The target is Protein C10 from Neoptera: MTGLPIFTPEIAKAVLTDILTALNTPENTQKLTEAKENSGNEMLKMMQFVFPIVVQIEMDVIKNYGFSESREGTVQFVKLLRTLEREDPEVAQLHSQVRSYFLPPVLNSHINCSTEASL

The starting binder is a nanobody, numbered sequentially along its chain: EVQLVESGGGLVEAGGSLRLSCVASGLEVDDYNMAWFRQVPGQEREFVSHIWSLIDFTYYADSVKGRFTISRDNAKNAMYLQMNELKPDDTAVYYCAANEDLTKNLDSEENVEFWGQGTQVTVSS

The predicted pose of the binder on its target:
Amino acid sequence: MTGLPIFTPEIAKAVLTDILTALNTPENTQKLTEAKENSGNEMLKMMQFVFPIVVQIEMDVIKNYGFSESREGTVQFVKLLRTLEREDPEVAQLHSQVRSYFLPPVLNSHINCSTEASL
Amino acid sequence: EVQLVESGGGLVEAGGSLRLSCVASGLEVDDYNMAWFRQVPGQEREFVSHIWSLIDFTYYADSVKGRFTISRDNAKNAMYLQMNELKPDDTAVYYCAANEDLTKNLDSEENVEFWGQGTQVTVSS
């Protein structure tokens, strides 16, 4: 029984590139800029206003790769991606670019894999 | 049926440590936004810490930052709160919280869909 697509580093890079392309459209850039401005410098407001826009774009893209357009499909995508980025630096780099839309550079840098989890 | 069961509370001297556990059934902890709240009797529940489902990101209330660490163990289907350098002001009932809406933060109790029963933490001076 196969519920999930085969998810290789090559497919992950294609999906992440499609997500980044979607994030960079004039329409989405305008939405994200407005959401970021409305968030100010507050991390929780970034997660409240900007993150949902990014998640919706991810859902719209990953459905074209066999993931359901749902919470479950999105979680499955991210779980597979986390496994691949441990083994493929390009996947990790592209995923970091997606996260930069809602995480500040300090929290998204190499030295900041999470506020408390990295050394 | 979703159930969140906290454990690990107890009596500890100031400066000590405790590790709280929240074991889930009816949901997978990796699939949900999850948080810890705490409550002193007669007061509203206070946000403590948040861990998001889709990203490796954690957030802490200022009062606990640097002393508390939130984490997950997907194999045991559990979330944890490691509490170090405990103070009498940390005395409260601690609650595990979750929601399935990946776009809503759990820094507000109004967004919580599932609560645990709570576990008492008492820090003596």
């Amino acid at each position: 029984m196969t519920g999930l697509p085969i998810f290789t580093p090559e497919i992950a890079k294609a999906v992440l590139t499609d997500i980044l392309t979607a994030l960079n459209t004039p329409e989405n850039t305008q939405k994200l800029t407005e959401a970021k401005e409305n968030s100010g410098n507050e991390m929780l407001k970034m997660m409240q206003f900007v993150f949902p826009i990014v998640v919706q774009i991810e859902m719209d893209v990953i459905k074209n790769y066999g993931f359901s357009e749902s919470r479950e499909g999105t979680v499955q995508f991210v779980k597979l991606l986390r496994t691949l980025e441990r083994e493929d630096p390009e996947v990790a780099q592209l995923h970091s670019q997606v996260r930069s839309y809602f995480l500040p550079p300090v929290l998204n840098s190499h030295i900041n894999c999470s506020t408390e989890a990295s050394l | 049926e979703v159930q969140l069961v906290e454990s690990g509370g107890g009596l500890v001297e100031a400066g000590g440590s405790l590790r709280l556990s929240c074991v889930a059934s009816g949901l997978e902890v990796d699939d949900y936004n999850m948080a810890w709240f705490r409550q002193v009797p007669g007061q509203e529940r206070e946000f403590v810490s948040h861990i998001w489902s889709l990203i490796d990101f954690t957030y802490y209330a200022d009062s606990v930052k640097g002393r508390f660490t939130i984490s997950r163990d997907n194999a045991k289907n559990a979330m944890y709160l490691q509490m170090n350098e405990l103070k009498p002001d940390d005395t409260a009932v601690y609650y595990c919280a979750a929601n399935e809406d990946l776009t809503k933060n759990l820094d507000s109790e109004e967004n919580v869909e599932f609560w645990g029963q709570g576990t008492q933490v008492t820090v003596s001076s």

All structures and binding effects here are computational predictions, not measurements.

Problem: Binder L102, in CDR3, packs against target R71. What does L102Y do to predicted affinity?

Solution: Nothing meaningful, so the starting design remains the baseline. Tyrosine keeps target R71 and reaches target V55, while binder L54 loses target F51. A large ring seems tolerated here.

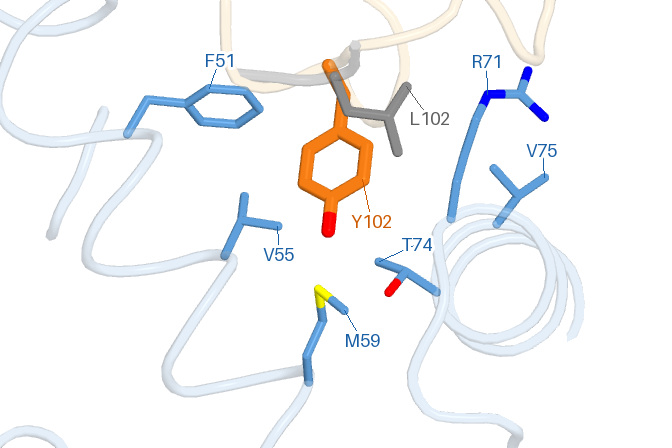
L102Y near target V55 and R71, with the old side chain gray, the new one orange and target residues blue. Only one of the repeated predictions is pictured each time, with dashes for its possible hydrogen bonds; the text goes by what most predictions agree on, which may be fewer bonds.

Problem: In CDR2, W52 rests on target L44, M47 and F51, D56 forms a salt bridge with target R82, and Y59 touches target L44. Would the W52F, D56L, Y59W variant be preferred over the baseline?

Solution: No, the baseline is predicted to bind far better. The variant has no reliable modelled pose. Shrinking a central ring or removing a charge could be responsible, but the substitutions cannot be separated.

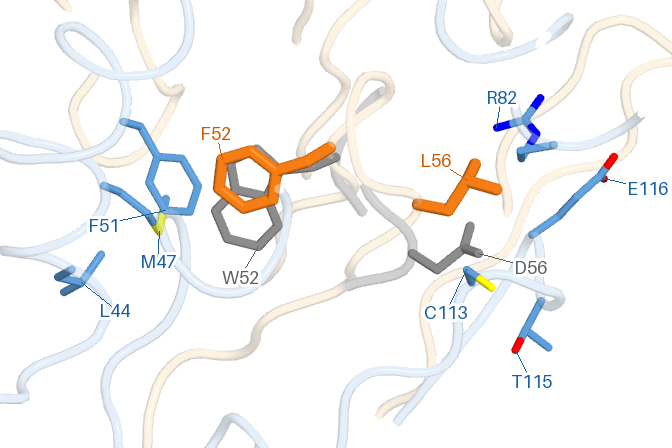
D56L and W52F with target L44, M47, F51 and R82.

Problem: Binder L102 lies against target R71. Would I regret ordering L102K, binding-wise?

Solution: Probably; predicted binding gets much worse, and no dependable pose emerges. Since tyrosine is tolerated, the likely trouble is a positive charge beside the target's arginine.

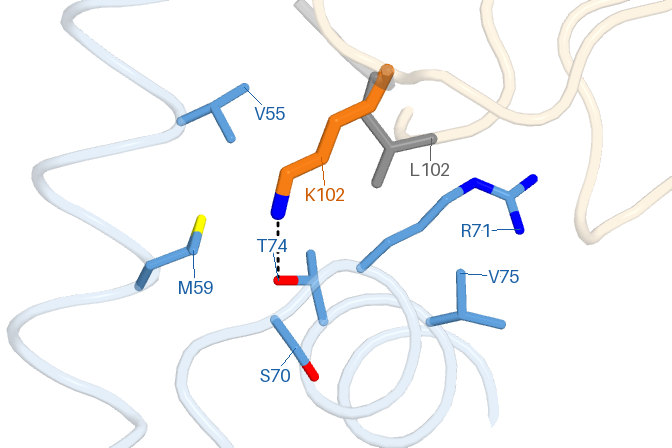
L102K with target V55, R71 and T74.

Problem: D30 in CDR1 pairs with target K79. In CDR2, S53 grazes target V75 and R82, and F57 packs on target M43 and L107. Judge the D30E, S53D, F57S variant: does predicted binding drop?

Solution: Yes, it drops, and the pose moves. E30 touches target K79 without a salt bridge, D53 makes a backbone hydrogen bond with target R82, and S57 only brushes target L103. Lost aromatic packing is one plausible cause.

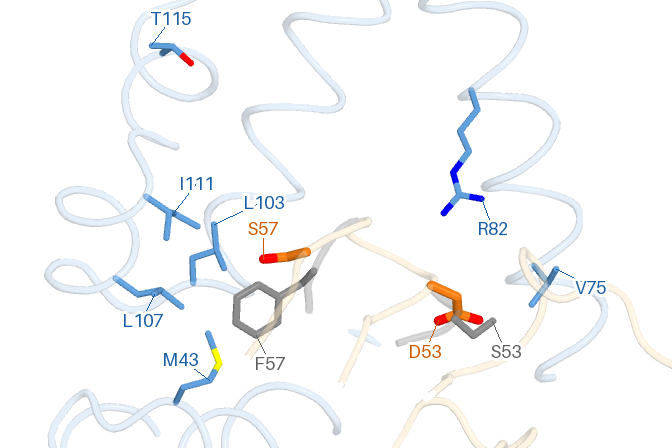
F57S and S53D with target M43, R82 and L107.

Problem: D31 in CDR1 touches target V75 and pairs with K79. I55 in CDR2 contacts target M47, F51 and F102. N105 in CDR3 touches target M47 and hydrogen-bonds to the backbone of target L44. Briefly: D31T, I55V, N105V and predicted binding?

Solution: The trio improves it and becomes the baseline. T31 keeps target V75 and hydrogen-bonds to R71, and binder V55 lies against target R99 and F102. V105 packs on target L44, M47 and Q48, with a backbone hydrogen bond to Q48. Valine plausibly suits that largely nonpolar patch, though no substitution can be credited alone.

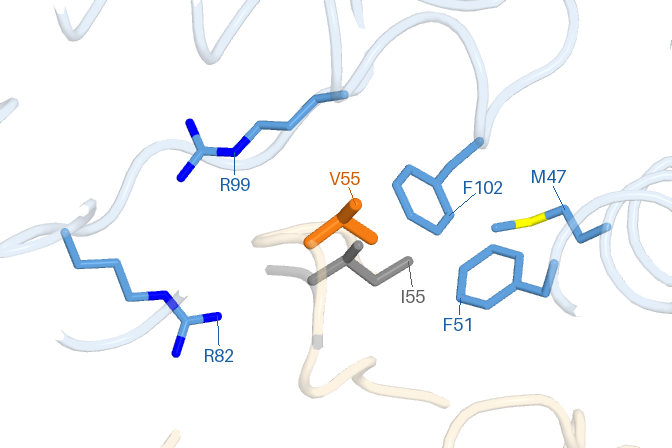
I55V with target M47, F51, R99 and F102.

Problem: Y32 in CDR1 leans on target R71, W52 covers target L44, M47 and F51, and K104 in CDR3 skims target Q48. What do Y32W, W52L and K104Y together do to predicted affinity?

Solution: They lower it. Neither W32 nor Y104 holds a lasting contact, and L52 keeps target M47 and F51 but loses L44. Reduced coverage of the surface may explain the decline.

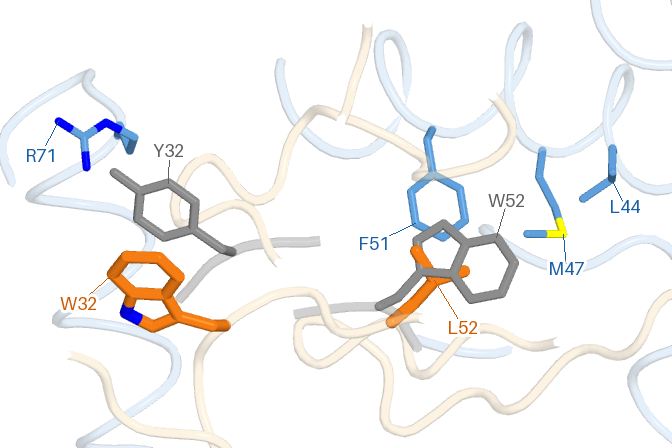
W52L and Y32W with target L44, M47, F51 and R71.

Problem: L54 in CDR2 sits against target T74 and F102. Would the L54F variant be preferred over the baseline?

Solution: No, the baseline binds better in the model. Phenylalanine contacts target V75 and V78 instead, and the pose changes. Binder D30 switches from target K79 to R82, and binder V55 loses target F102. The ring is probably too bulky to sit as leucine does.

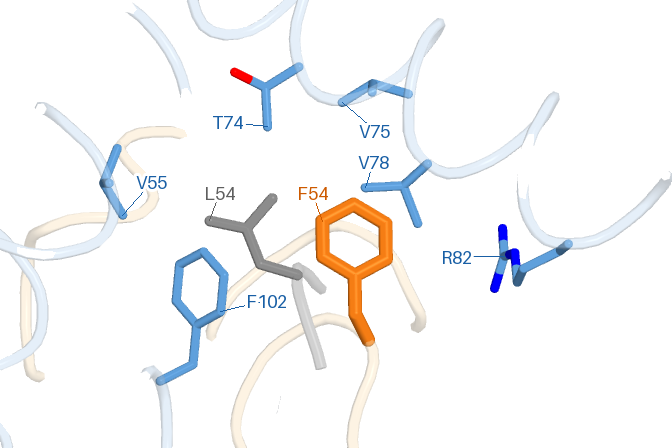
L54F with target T74, V75, V78 and F102.

Problem: D101 in CDR3 has no persistent contact with the target. Is D101S a substitution I'd regret ordering?

Solution: No, it improves predicted binding and joins the baseline. Serine makes no steady contact either, but binder L54 regains target F51, V55 and V75, while a few other contacts fade. Direct contacts do not explain the gain; the loop may settle differently.

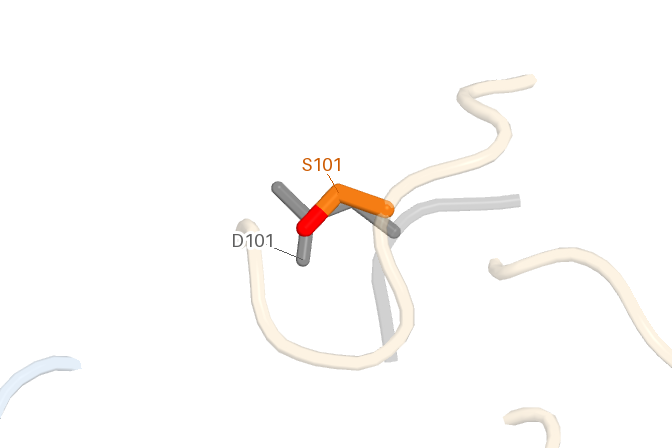
D101S, with no target residue close enough to draw.

Problem: E100 in CDR3 makes a backbone hydrogen bond with target R71. Judge the E100L variant: does predicted binding drop?

Solution: Yes, sharply. Leucine merely packs against the arginine, binder T31 loses its hydrogen bonds there, and binder D30 loses its salt bridge to target K79. The acid probably complements target R71 and supports the surrounding polar network.

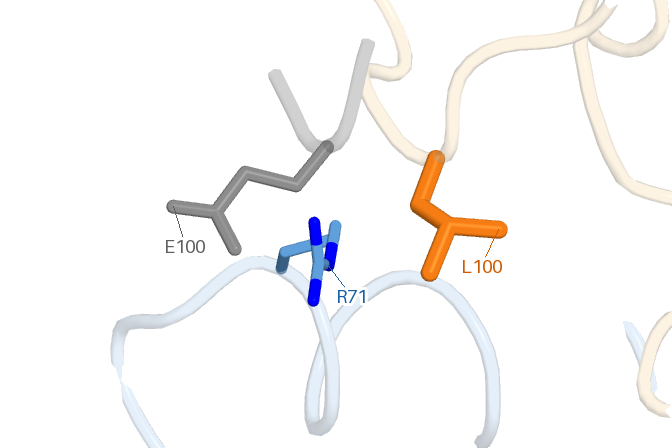
E100L beside target R71.

Problem: D56 in CDR2 now only grazes target R82 and I111. Briefly: D56T and predicted binding?

Solution: It impairs it severely. Threonine just brushes target S114, and binder F57 loses target M43. Such light contacts hardly account for the loss, though aspartate may offset the charge of target R82 or shape the loop.

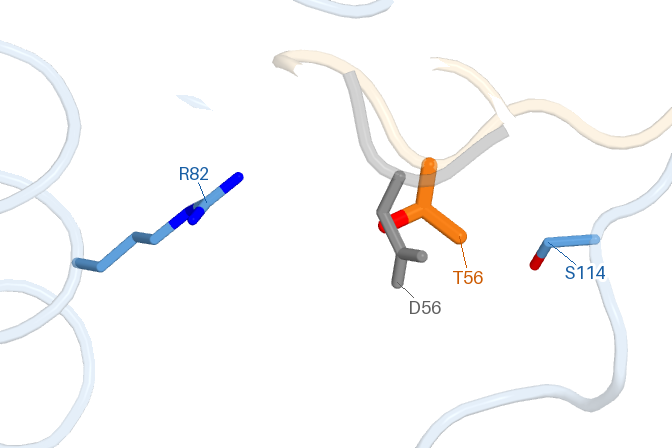
D56T with target R82 and S114.

Problem: Binder L102 now packs on target R71 and T74. What does L102A do to predicted affinity?

Solution: It lowers it greatly. Alanine retains only target R71, the binder shifts, and its T31 and Y32 lose interactions with that arginine. With tyrosine tolerated and lysine not, this position appears to need uncharged bulk.

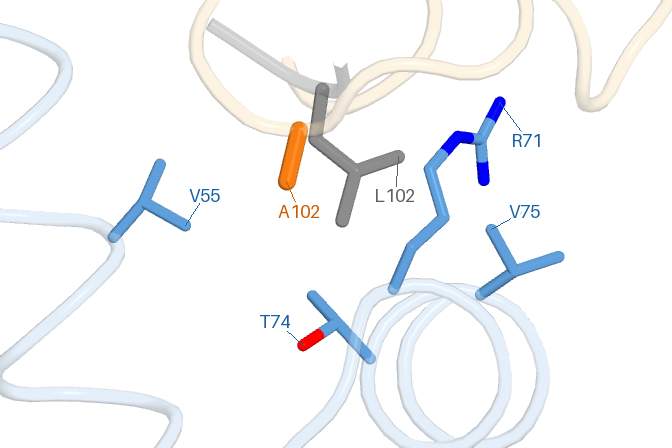
L102A with target V55, R71 and T74.

Problem: Y32 in CDR1 rests against target R71. Would the Y32T variant be preferred over the baseline?

Solution: Yes, it is predicted to bind better and becomes the baseline. Threonine hydrogen-bonds to target R71, although binder T31 gives up one such bond. Binder D30 trades its salt bridge with target K79 for a backbone hydrogen bond with R82. A small polar side chain may fit beside the arginine better than a ring.

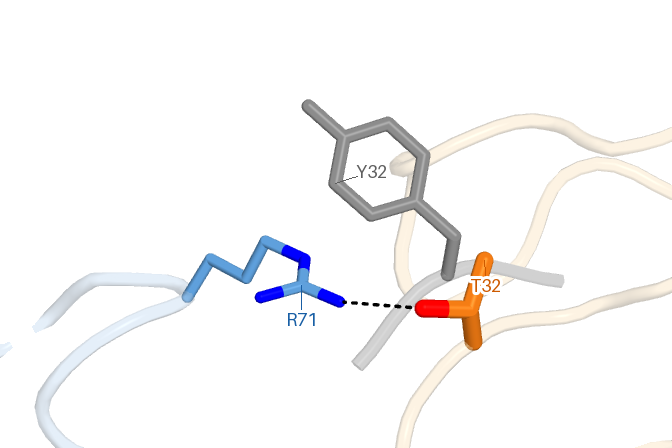
Y32T beside target R71.

Problem: E28 in CDR1 forms a salt bridge with target K79. Would I regret ordering E28R?

Solution: Probably; predicted binding gets worse. Arginine finds no stable partner, even though binder D30 takes over the bridge to target K79. Reversing the charge likely turns an attraction into a repulsion.

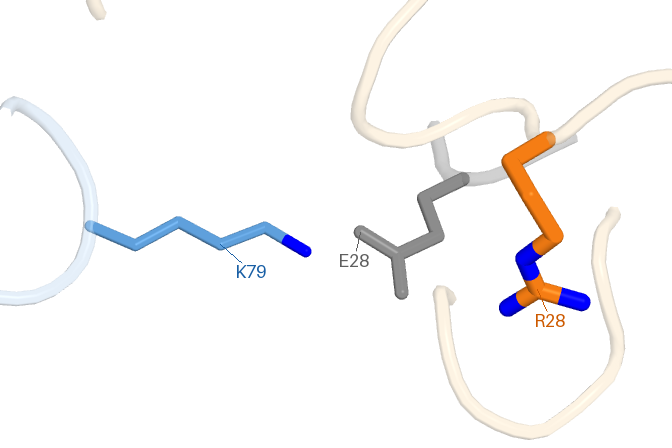
E28R near target K79.

Problem: Binder W52 packs on target L44 and M47, T58 in CDR2 skims target T115, and binder L102 contacts target V55, R71 and T74. Judge the W52S, T58Y, L102S variant: does predicted binding drop?

Solution: Yes, steeply, and the pose is displaced. Only glancing contacts remain at these sites: S52 with target F51, Y58 around target T115, and S102 with target V55 and R71. Removing two large hydrophobic side chains is the likely cause, consistent with L102A.

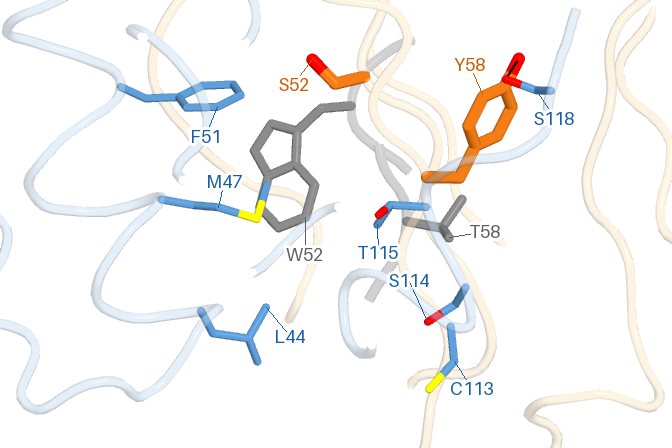
T58Y and W52S with target L44, M47, F51 and T115.

Problem: Binder E28 pairs with target K79, and T31 touches target V75 and makes a backbone hydrogen bond with R71. T103 in CDR3 packs on target F51, P52 and V55. Briefly: E28D, T31V, T103V and predicted binding?

Solution: No real effect, so the baseline stays. The shorter D28 scarcely reaches target K79, V31 keeps threonine's contacts and adds target K79, and V103 packs as before. Binder T32 loses its bond to target R71. Small gains and losses may cancel.

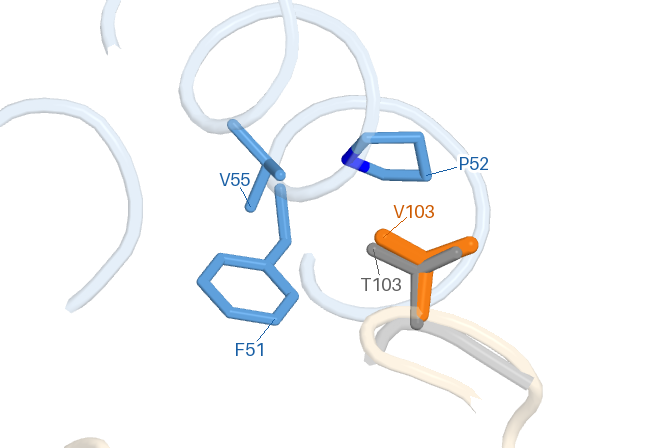
T103V with target F51, P52 and V55.

Problem: Binder T103 lies on target F51, P52 and V55. What does T103V alone do to predicted affinity?

Solution: Nothing meaningful; affinity holds steady and threonine stays. Valine touches the same residues, suggesting that their shared branched shape matters more than the hydroxyl.

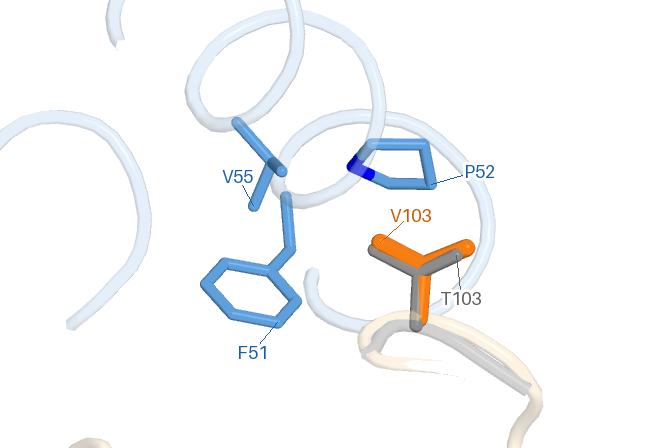
T103V alone, beside target F51, P52 and V55.

The best design carries D31T, Y32T, I55V, D101S and N105V, and is predicted to bind far better than the start, with a confidently modelled interface: EVQLVESGGGLVEAGGSLRLSCVASGLEVDTTNMAWFRQVPGQEREFVSHIWSLVDFTYYADSVKGRFTISRDNAKNAMYLQMNELKPDDTAVYYCAANESLTKVLDSEENVEFWGQGTQVTVSS

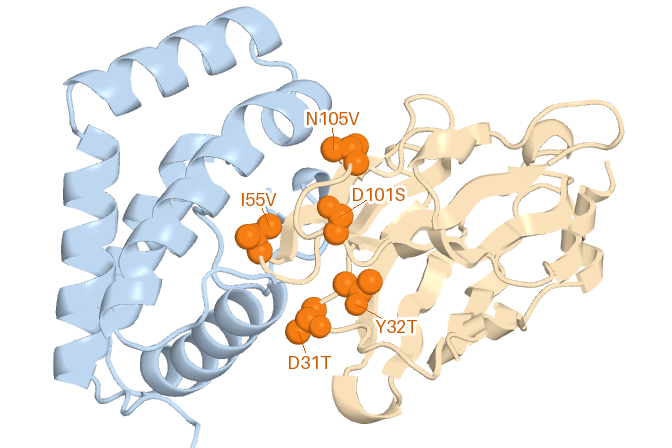
The final complex, with the target pale blue, the binder pale orange and side chains that differ from the start as orange spheres.

The predictions favor a binder that covers the target's hydrophobic helical surface and meets its basic residues with acidic or small polar groups. Binder W52, F57, Y59 and V105 cover the patch around target M43, L44 and M47. Binder L54 fits against target V75 and V78, and binder V55 against target F51 and F102. Binder position 102 needs uncharged bulk, leucine or tyrosine, while 103 accepts threonine or valine.

On the polar side, the predictions favor binder E100 and T32 at target R71, E28 at target K79, and keeping D56 near target R82. Away from direct contact, serine is preferred to aspartate at binder position 101. They disfavor positive charge at 28 or 102, alanine at 102, phenylalanine at 54, leucine at 100 and threonine at 56. Shrinking binder W52 or F57 also looks risky, although those substitutions appear only in combinations.